# Fitting a nanobody to a UPF0260 protein, one substitution at a time

A phenylalanine in a loop, directly after an aspartate, was the landmark of a site that mixed greasy and acidic side chains. The target was the UPF0260 protein EAZ99_13495 from Alphaproteobacteria, and the binder was a 113-residue nanobody. All structures and outcomes here came from computation, not from experiment.

Target sequence: MVDHTRFWLTKPMEDMTEAEWESLCDGCGKCCTFTLENDDTGDLFRTRVACRLFDSAACGCSDYANRFATVPTCIRLTPATVPTLDFLPVSCAYRLVAAGCDLPDWHHLVSGDRETIHREGWSVRHQTISEAQLEEDGTDPEDYITRWRRPPLPPKPPRRTRAALKRPREKGI

Starting nanobody: EVQLVESGGGVVQPGGSLRLSCVASRIRFRFFIKAWYRQTPGNQRDWLATIFHGDVTEYADSVKGRFTVSRDNAKNTVYLQMNSLRPEDTALYYCRDMARNYWGQGTLVTVSS

A model of the two together, with the target as the first chain:
């Protein structure tokens, strides 16, 4: 059950239940897409290329429960690791909560509607190409560099409830 | 064209150490996730370790505490430091750029008395 008292503002991440933790994911799909690093500058470039398990229409993993068996390199989001993952989108709910921020109005825990993120164009729904398709076509990820639209984000909370968070440099978003 | 060349393999006694290197040809773009795998004849490649942007690392249980992945971006090199080696670590070791689906020839590690 979603807690209408906004548990993400009051409960430390490490104290969240599994259900609370999993409910934070906004379903944007961006962490399932490939990110490239420019060799000369170190700048990050997002792409439309997605993990072979990613379903572009559903905008989610087709085998979430077993994803690590199939894709052992999948990103692991835990309370301990999230503050160090500076490549996560600035809009990622885990990153926002780690920084002590509220969730944005389009987030399903605020809006009550899991479709809002897709309807407003903040997710990668219908905008990805599978890495399996690249293999079949013989094309490179560089051909699919893109800029993901940056959604409106909530203001930061008072200093005592906010952790400092390094902002990544993002290109192609 | 991107090529990944593994090196540093060899013959070592149980309890010994080796450091493997993976050098990428200079490329305009590289995937920010690199991984090490190993393979014995007739088996699938087993995932061992991943290094993400910002040097965040993950390890398979079979090697956690004994193997360490690191990188030196100035040299376009990823390392696998292998300590406390066991006979079951004998395998062909590969590195992989996770944005590109190809495998090099690997580097052979043999752990025997």
């Amino acid at each position: 059950m979603v807690d209408h008292t906004r548990f993400w503002l009051t409960k430390p991440m490490e104290d969240m239940t599994e259900a609370e933790w999993e409910s934070l994911c906004d379903g944007c799909g961006k962490c399932c897409t490939f990110t490239l690093e420019n060799d000369d500058t170190g700048d990050l470039f997002r792409t439309r290329v997605a993990c072979r398990l990613f379903d572009s229409a559903a905008c989610g993993c087709s085998d979430y429960a077993n994803r690590f068996a199939t894709v052992p390199t999948c990103i692991r989001l835990t309370p301990a690791t999230v503050p160090t993952l500076d490549f996560l989108p600035v809009s990622c709910a885990y990153r926002l909560v780690a920084a002590g921020c509220d969730l944005p109005d389009w987030h399903h825990l605020v809006s009550g509607d899991r479709e809002t993120i897709h309807r407003e164009g903040w997710s990668v729904r219908h905008q990805t190409i599978s890495e399996a398709q690249l293999e079949e076509d013989g094309t490179d990820p560089e051909d699919y560099i893109t800029r993901w639209r940056r959604p409106p984000l909530p203001p930061k909370p008072p200093r005592r409830t906010r952790a400092a968070l390094k902002r990544p440099r993002e290109k192609g978003i | 064209e991107v090529q990944l060349v593994e090196s540093g393999g060899g013959v070592v006694q149980p309890g010994g150490s080796l450091r493997l290197s993976c050098v990428a040809s200079r490329i305009r773009f590289r995937f920010f996730i690199k991984a090490w795998y190993r393979q014995t004849p007739g088996n699938q490649r087993d995932w061992l370790a991943t290094i993400f942007h910002g040097d965040v690392t993950e390890y398979a249980d079979s090697v956690k505490g004994r193997f360490t992945v690191s990188r030196d971006n100035a040299k376009n090199t990823v390392y696998l430091q292998m300590n406390s080696l066991r006979p079951e670590d004998t395998a062909l070791y590969y590195c992989r750029d996770m944005a590109r689906n190809y495998w090099g020839q690997g580097t052979l590690v043999t752990v025997s008395s």

Numbering ran sequentially along each chain, not by an antibody scheme. Each step made one substitution in the baseline, the best design so far. The first baseline could not be placed on the target with confidence.

## 1. Isoleucine in place of Ala35

According to the model, isoleucine in place of the binder's Ala35 likely diminished binding. Neither version of CDR1 gave a reliable complex, so no contact could explain the decline. Alanine stayed.

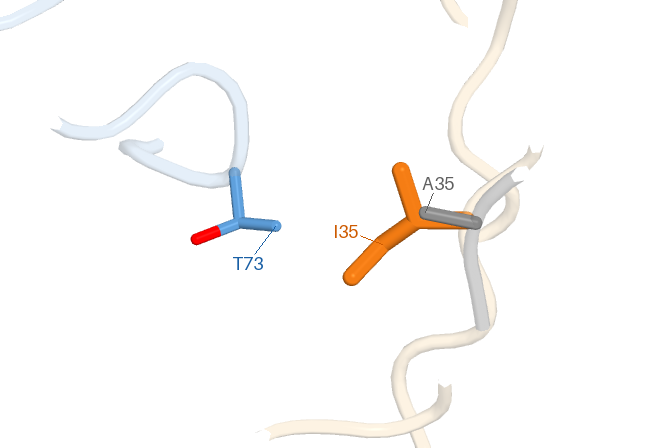
Isoleucine (orange) in place of Ala35 (gray), with the target's Thr73 (blue). Dashes in these pictures mark polar contacts in a single prediction; the text counts only contacts that most of the models share.

## 2. Lysine in place of Arg100

Lysine in place of Arg100, in CDR3, left predicted affinity about where it was. The binder's placement remained uncertain, so this exchange of positive side chains taught little. Arginine was retained.

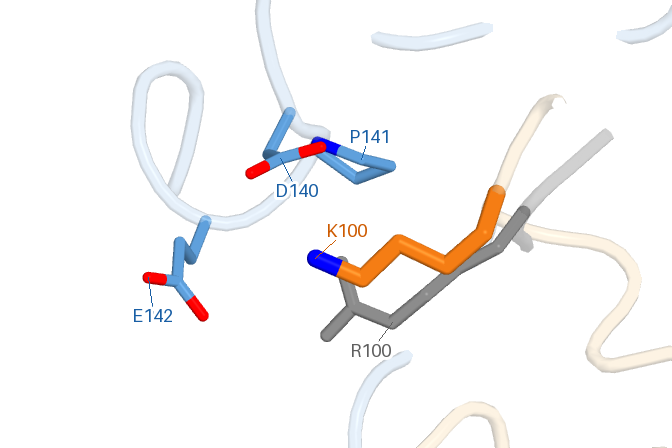
Lysine in place of Arg100, with target Asp140, Pro141 and Glu142.

## 3. Arginine in place of His53

Arginine in place of His53, in CDR2, brought a large predicted improvement over the baseline. A confident complex now appeared. Arg53 formed salt bridges with the target's Glu37 and Asp86, hydrogen-bonded to the Gly42 backbone, and lay against Leu44 and Phe87. A long side chain with a positive tip plausibly suited both the greasy and the acidic residues. This became the baseline.

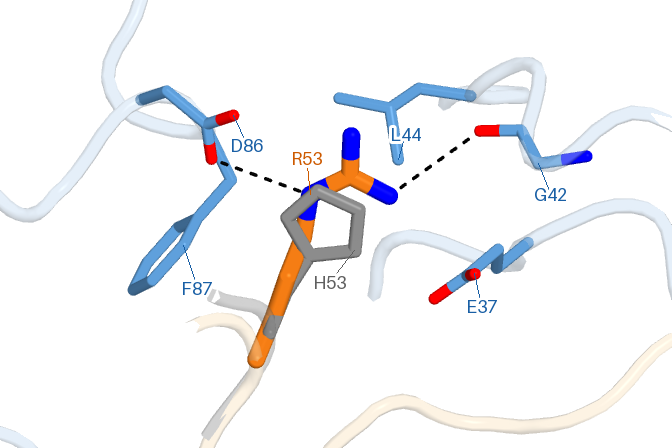
Arginine in place of His53, with target Glu37, Gly42, Leu44, Asp86 and Phe87.

## 4. Tyrosine in place of Arg100

With tyrosine in place of Arg100, the modelled complex appeared less stable than the baseline. A salt bridge to the target's Glu142 became a hydrogen bond. Tyrosine also rested against Asp140 and Pro141, and binder Val56 reached target Thr81, but these gains apparently did not repay the lost charge. Arginine stayed.

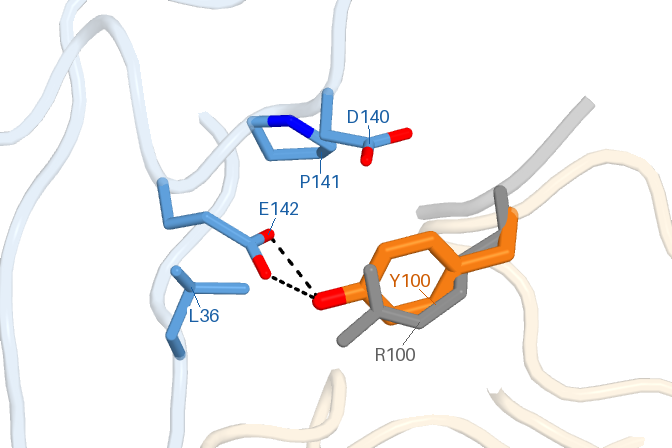
Tyrosine in place of Arg100, with target Leu36, Asp140, Pro141 and Glu142.

## 5. Serine in place of Phe52

The variant with serine in place of Phe52 looked, in prediction, like a worse binder. The CDR2 ring had leaned on the target's Ile75, whereas serine, probably too small and polar, held no lasting contact. Binder Phe29 also left target Ile145, and binder Arg30 lost its hydrogen bond to the Asp39 backbone. Phenylalanine was kept.

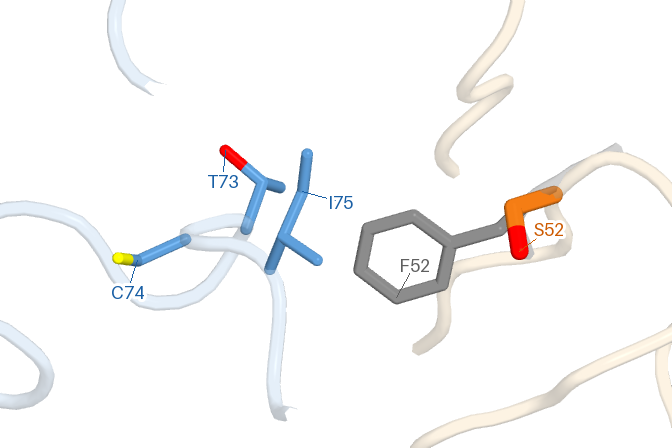
Serine in place of Phe52, with target Thr73, Cys74 and Ile75.

## 6. Glutamate in place of Met98

For glutamate in place of Met98, computed affinity was essentially unaltered. Both CDR3 side chains sat against the target's Thr73, and glutamate added a hydrogen bond to it. That bond may only have offset the cost of drawing a charge away from water. Methionine remained.

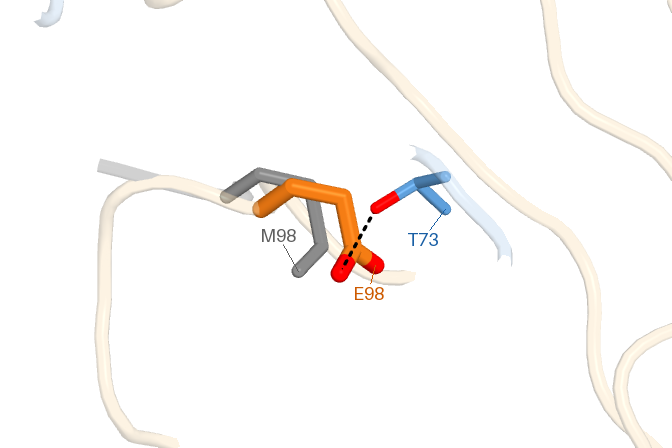
Glutamate in place of Met98, with target Thr73.

## 7. Glycine in place of Ala99

From what the model said, glycine in place of Ala99 likely enhanced binding. Alanine had grazed the target's Phe34, Leu36 and Pro141, and glycine merely brushed Phe34 and Glu131. The gains lay nearby: binder Phe31 settled against Leu36 and Pro141, and Arg100 against Pro141, although Arg30 lost a salt bridge with target Asp39. Removing the methyl group perhaps let CDR3 and its neighbours fit more closely. Glycine was carried forward.

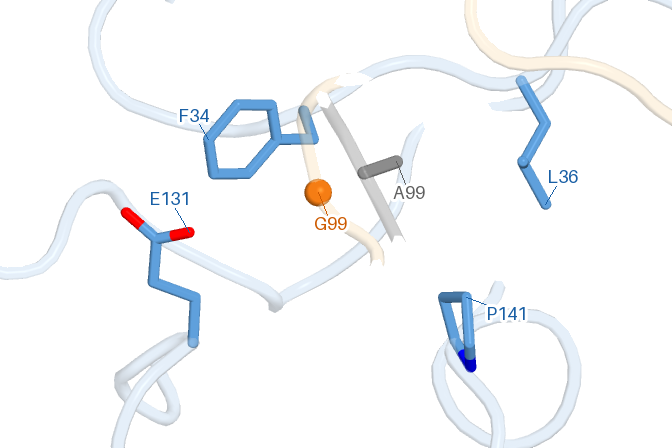
Glycine in place of Ala99, with target Phe34, Leu36, Glu131 and Pro141.

## 8. Tyrosine in place of Arg100

Tyrosine in place of Arg100, now beside Gly99, sharply weakened predicted affinity. The ring kept contact with the target's Pro141 and both touched and hydrogen-bonded to Glu142, but it could not reproduce the salt bridge there. Binder Arg30 paired with Asp39 again, evidently without compensating. The baseline stood.

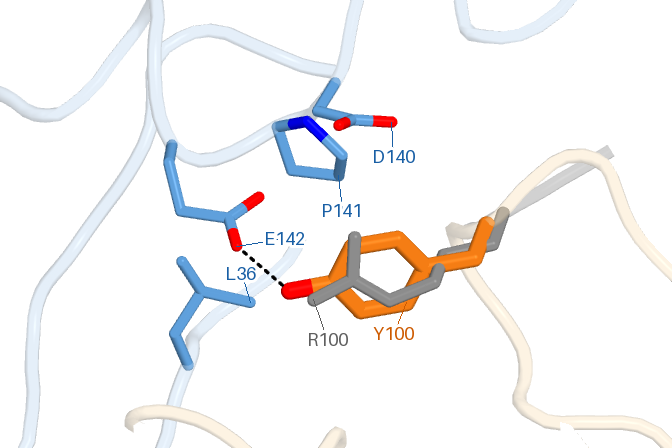
Tyrosine in place of Arg100, with target Leu36, Asp140, Pro141 and Glu142.

## 9. Phenylalanine in place of Gly99

Phenylalanine in place of Gly99 marked a predicted decline from the baseline. The ring pressed against the target's Phe34 and Pro141, and binder Arg30 regained Asp39. However, binder Phe29 lost Asn38, Phe31 lost Thr35, and Arg100 lost Pro141. As with alanine, a side chain here seemed to obstruct its neighbours. Glycine stayed.

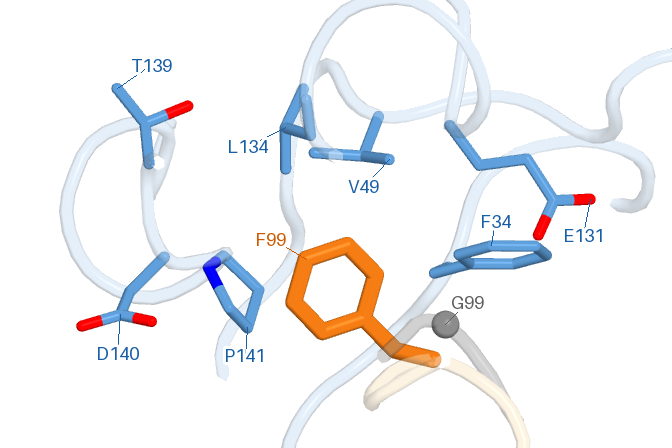
Phenylalanine in place of Gly99, with target residues including Phe34, Leu134 and Pro141.

## 10. Lysine in place of Arg100

Carrying lysine in place of Arg100, the complex was predicted to be less stable. Lysine formed a salt bridge with the target's Asp140 but gave up arginine's contacts with Glu142 and Pro141, while binder Phe31 lost Thr35. Once the binder had a defined placement, unlike in step 2, arginine's broad, flat tip seemed to matter alongside its charge. Arginine was kept.

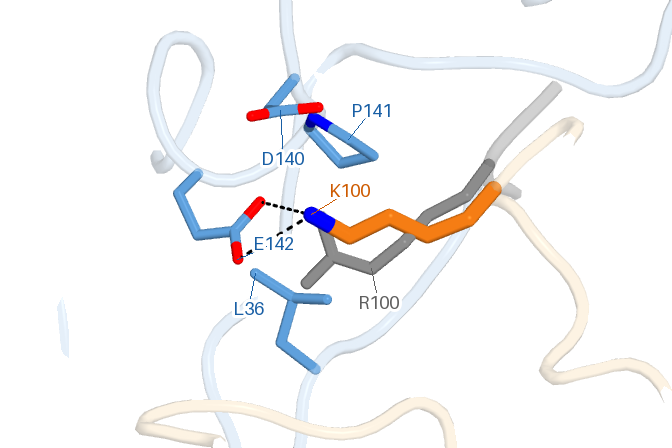
Lysine in place of Arg100, with target Leu36, Asp140, Pro141 and Glu142.

## 11. Histidine in place of Arg53

The variant with histidine in place of Arg53 looked like a far worse binder in the model. Of arginine's partners on the target, only Phe87 remained, although binder Arg30 recovered its salt bridge with Asp39. Histidine, shorter and mostly uncharged, was probably a poor match for Glu37 and Asp86. The reversal was discarded.

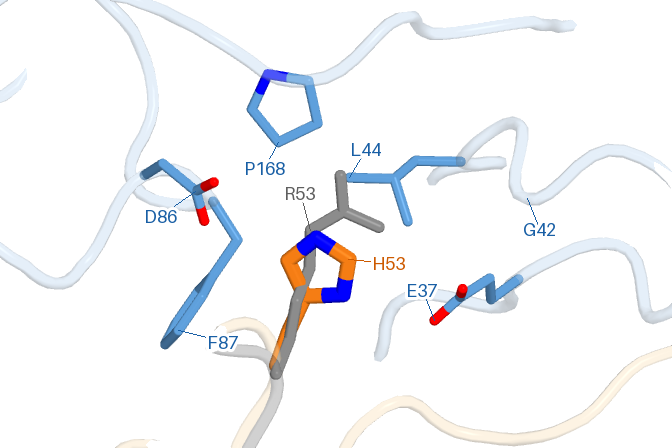
Histidine in place of Arg53, with target residues including Glu37, Asp86 and Phe87.

## 12. Valine in place of Phe32

For valine in place of Phe32, in CDR1, computed affinity was improved. Valine kept the contacts with the target's Thr35 and Phe87 and added a backbone-to-backbone hydrogen bond with Thr35. Valine favors extended backbones, which may have helped it pair with this strand. Binder Phe52 gained Leu85, while Phe29 lost Asn38 and Phe31 lost Phe34 and Thr35. Valine joined the baseline.

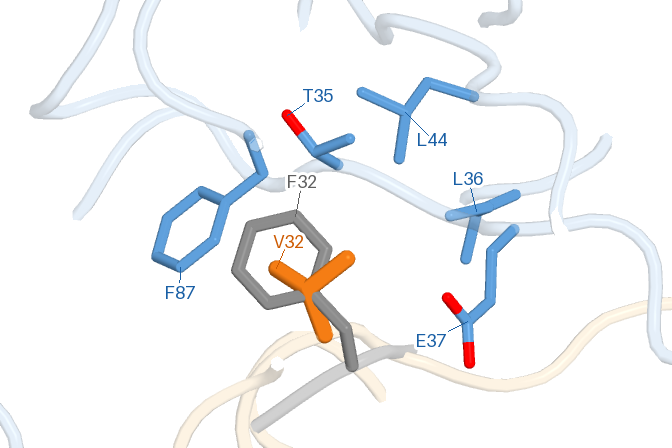
Valine in place of Phe32, with target Thr35, Leu36, Glu37, Leu44 and Phe87.

## 13. Tyrosine in place of Arg100

By the model's account, tyrosine in place of Arg100 likely diminished binding on this baseline. Arginine had by now bridged both Asp140 and Glu142 of the target. Tyrosine offered packing against Pro141 and Glu142 and a hydrogen bond to the latter, and binder Phe31 regained Phe34. A neutral ring again seemed a poor trade beside these acids, and arginine remained.

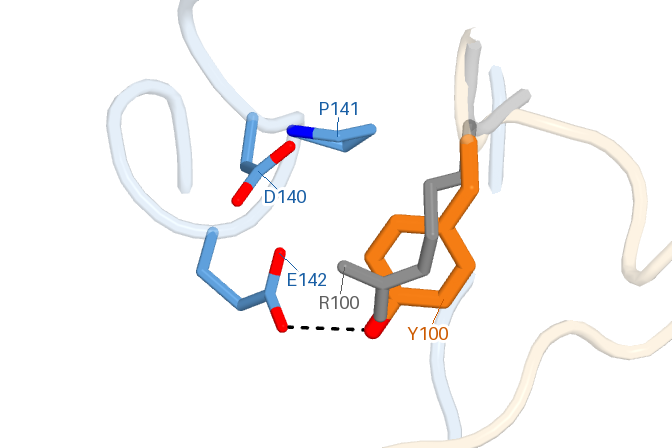
Tyrosine in place of Arg100, with target Asp140, Pro141 and Glu142.

## 14. Valine in place of Arg53

Valine in place of Arg53 greatly weakened predicted affinity. The model could no longer place the binder reliably. Valine had neither the reach nor the charge to engage the target's Glu37 and Asp86, which suggested that those salt bridges helped anchor the complex. Arginine stayed.

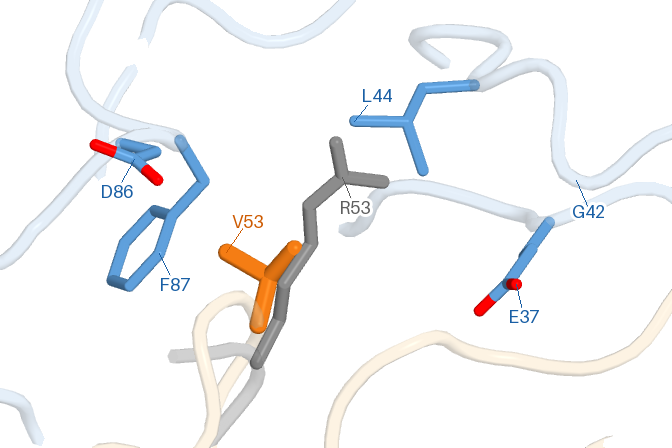
Valine in place of Arg53, with target Glu37, Gly42, Leu44, Asp86 and Phe87.

## 15. Histidine in place of Arg53

Histidine in place of Arg53, now with Val32 present, gave a steep predicted decline. This time it hydrogen-bonded to the target's Glu37 and Asp86 and still touched Phe87, but Gly42 and Leu44 were lost. Binder Phe29 gained Asn38, and Val56 gained Thr84. Reaching both acids was apparently insufficient without arginine's charge and length. The baseline was unchanged.

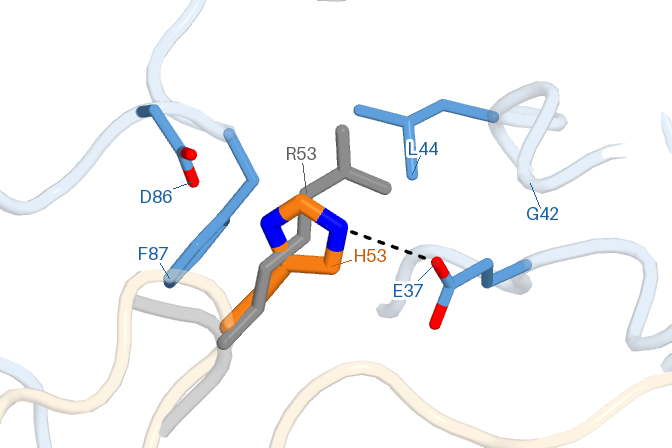
Histidine in place of Arg53, with target Glu37, Gly42, Leu44, Asp86 and Phe87.

## 16. Asparagine in place of Phe31

With asparagine in place of Phe31, the modelled complex appeared more stable than the baseline. This CDR1 position kept the target's Leu36 but lost Pro141. Elsewhere, the binder's framework Arg71 formed a salt bridge with Glu37, and its Asn101 hydrogen-bonded to the Leu134 backbone. The local contacts did not explain the gain, though a smaller side chain may have let the binder shift. Asparagine was adopted.

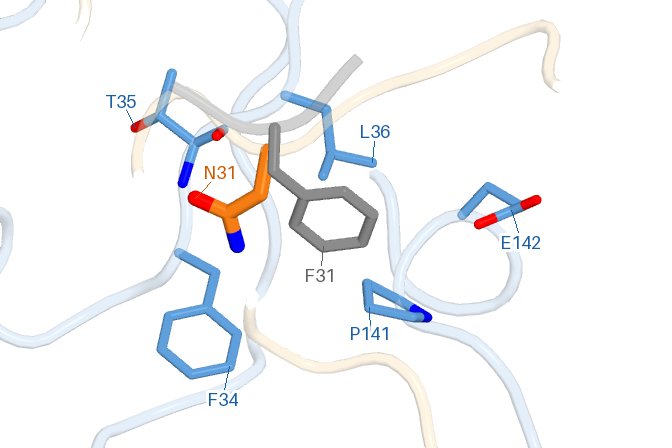
Asparagine in place of Phe31, with target Phe34, Thr35, Leu36, Pro141 and Glu142.

## What this target wanted from a binder

The best design carried Asn31, Val32, Arg53 and Gly99. It had a confidently modelled interface and was predicted to bind far better than the start.

Final nanobody: EVQLVESGGGVVQPGGSLRLSCVASRIRFRNVIKAWYRQTPGNQRDWLATIFRGDVTEYADSVKGRFTVSRDNAKNTVYLQMNSLRPEDTALYYCRDMGRNYWGQGTLVTVSS

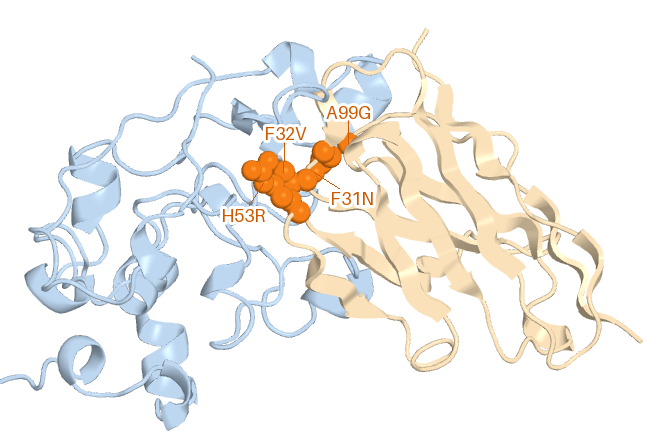
The final complex, with the target pale blue, the binder pale orange, and side chains differing from the start as orange spheres.

Above all, the predictions favored arginine facing the target's acids: binder Arg53 at Glu37 and Asp86, and Arg100 at Asp140 and Glu142. Binder Arg71 and Arg96 echoed this at Glu37 and Glu135, while Glu58 met target Arg76, though these were never varied.

The predictions also favored a large hydrophobic residue at binder position 52, where phenylalanine covered the target's Ile75, Leu85 and Phe87. Smaller residues suited 31, 32 and 99: asparagine against Leu36, valine pairing with the Thr35 backbone, and glycine apparently leaving its neighbours room. Position 98 accepted methionine or glutamate.

The choices to avoid, by these predictions, were histidine or valine at 53, tyrosine or lysine at 100, serine at 52, and bulk at 99. Extra contacts at a substituted position did not guarantee a better predicted binder when charge pairs or neighbouring contacts were lost.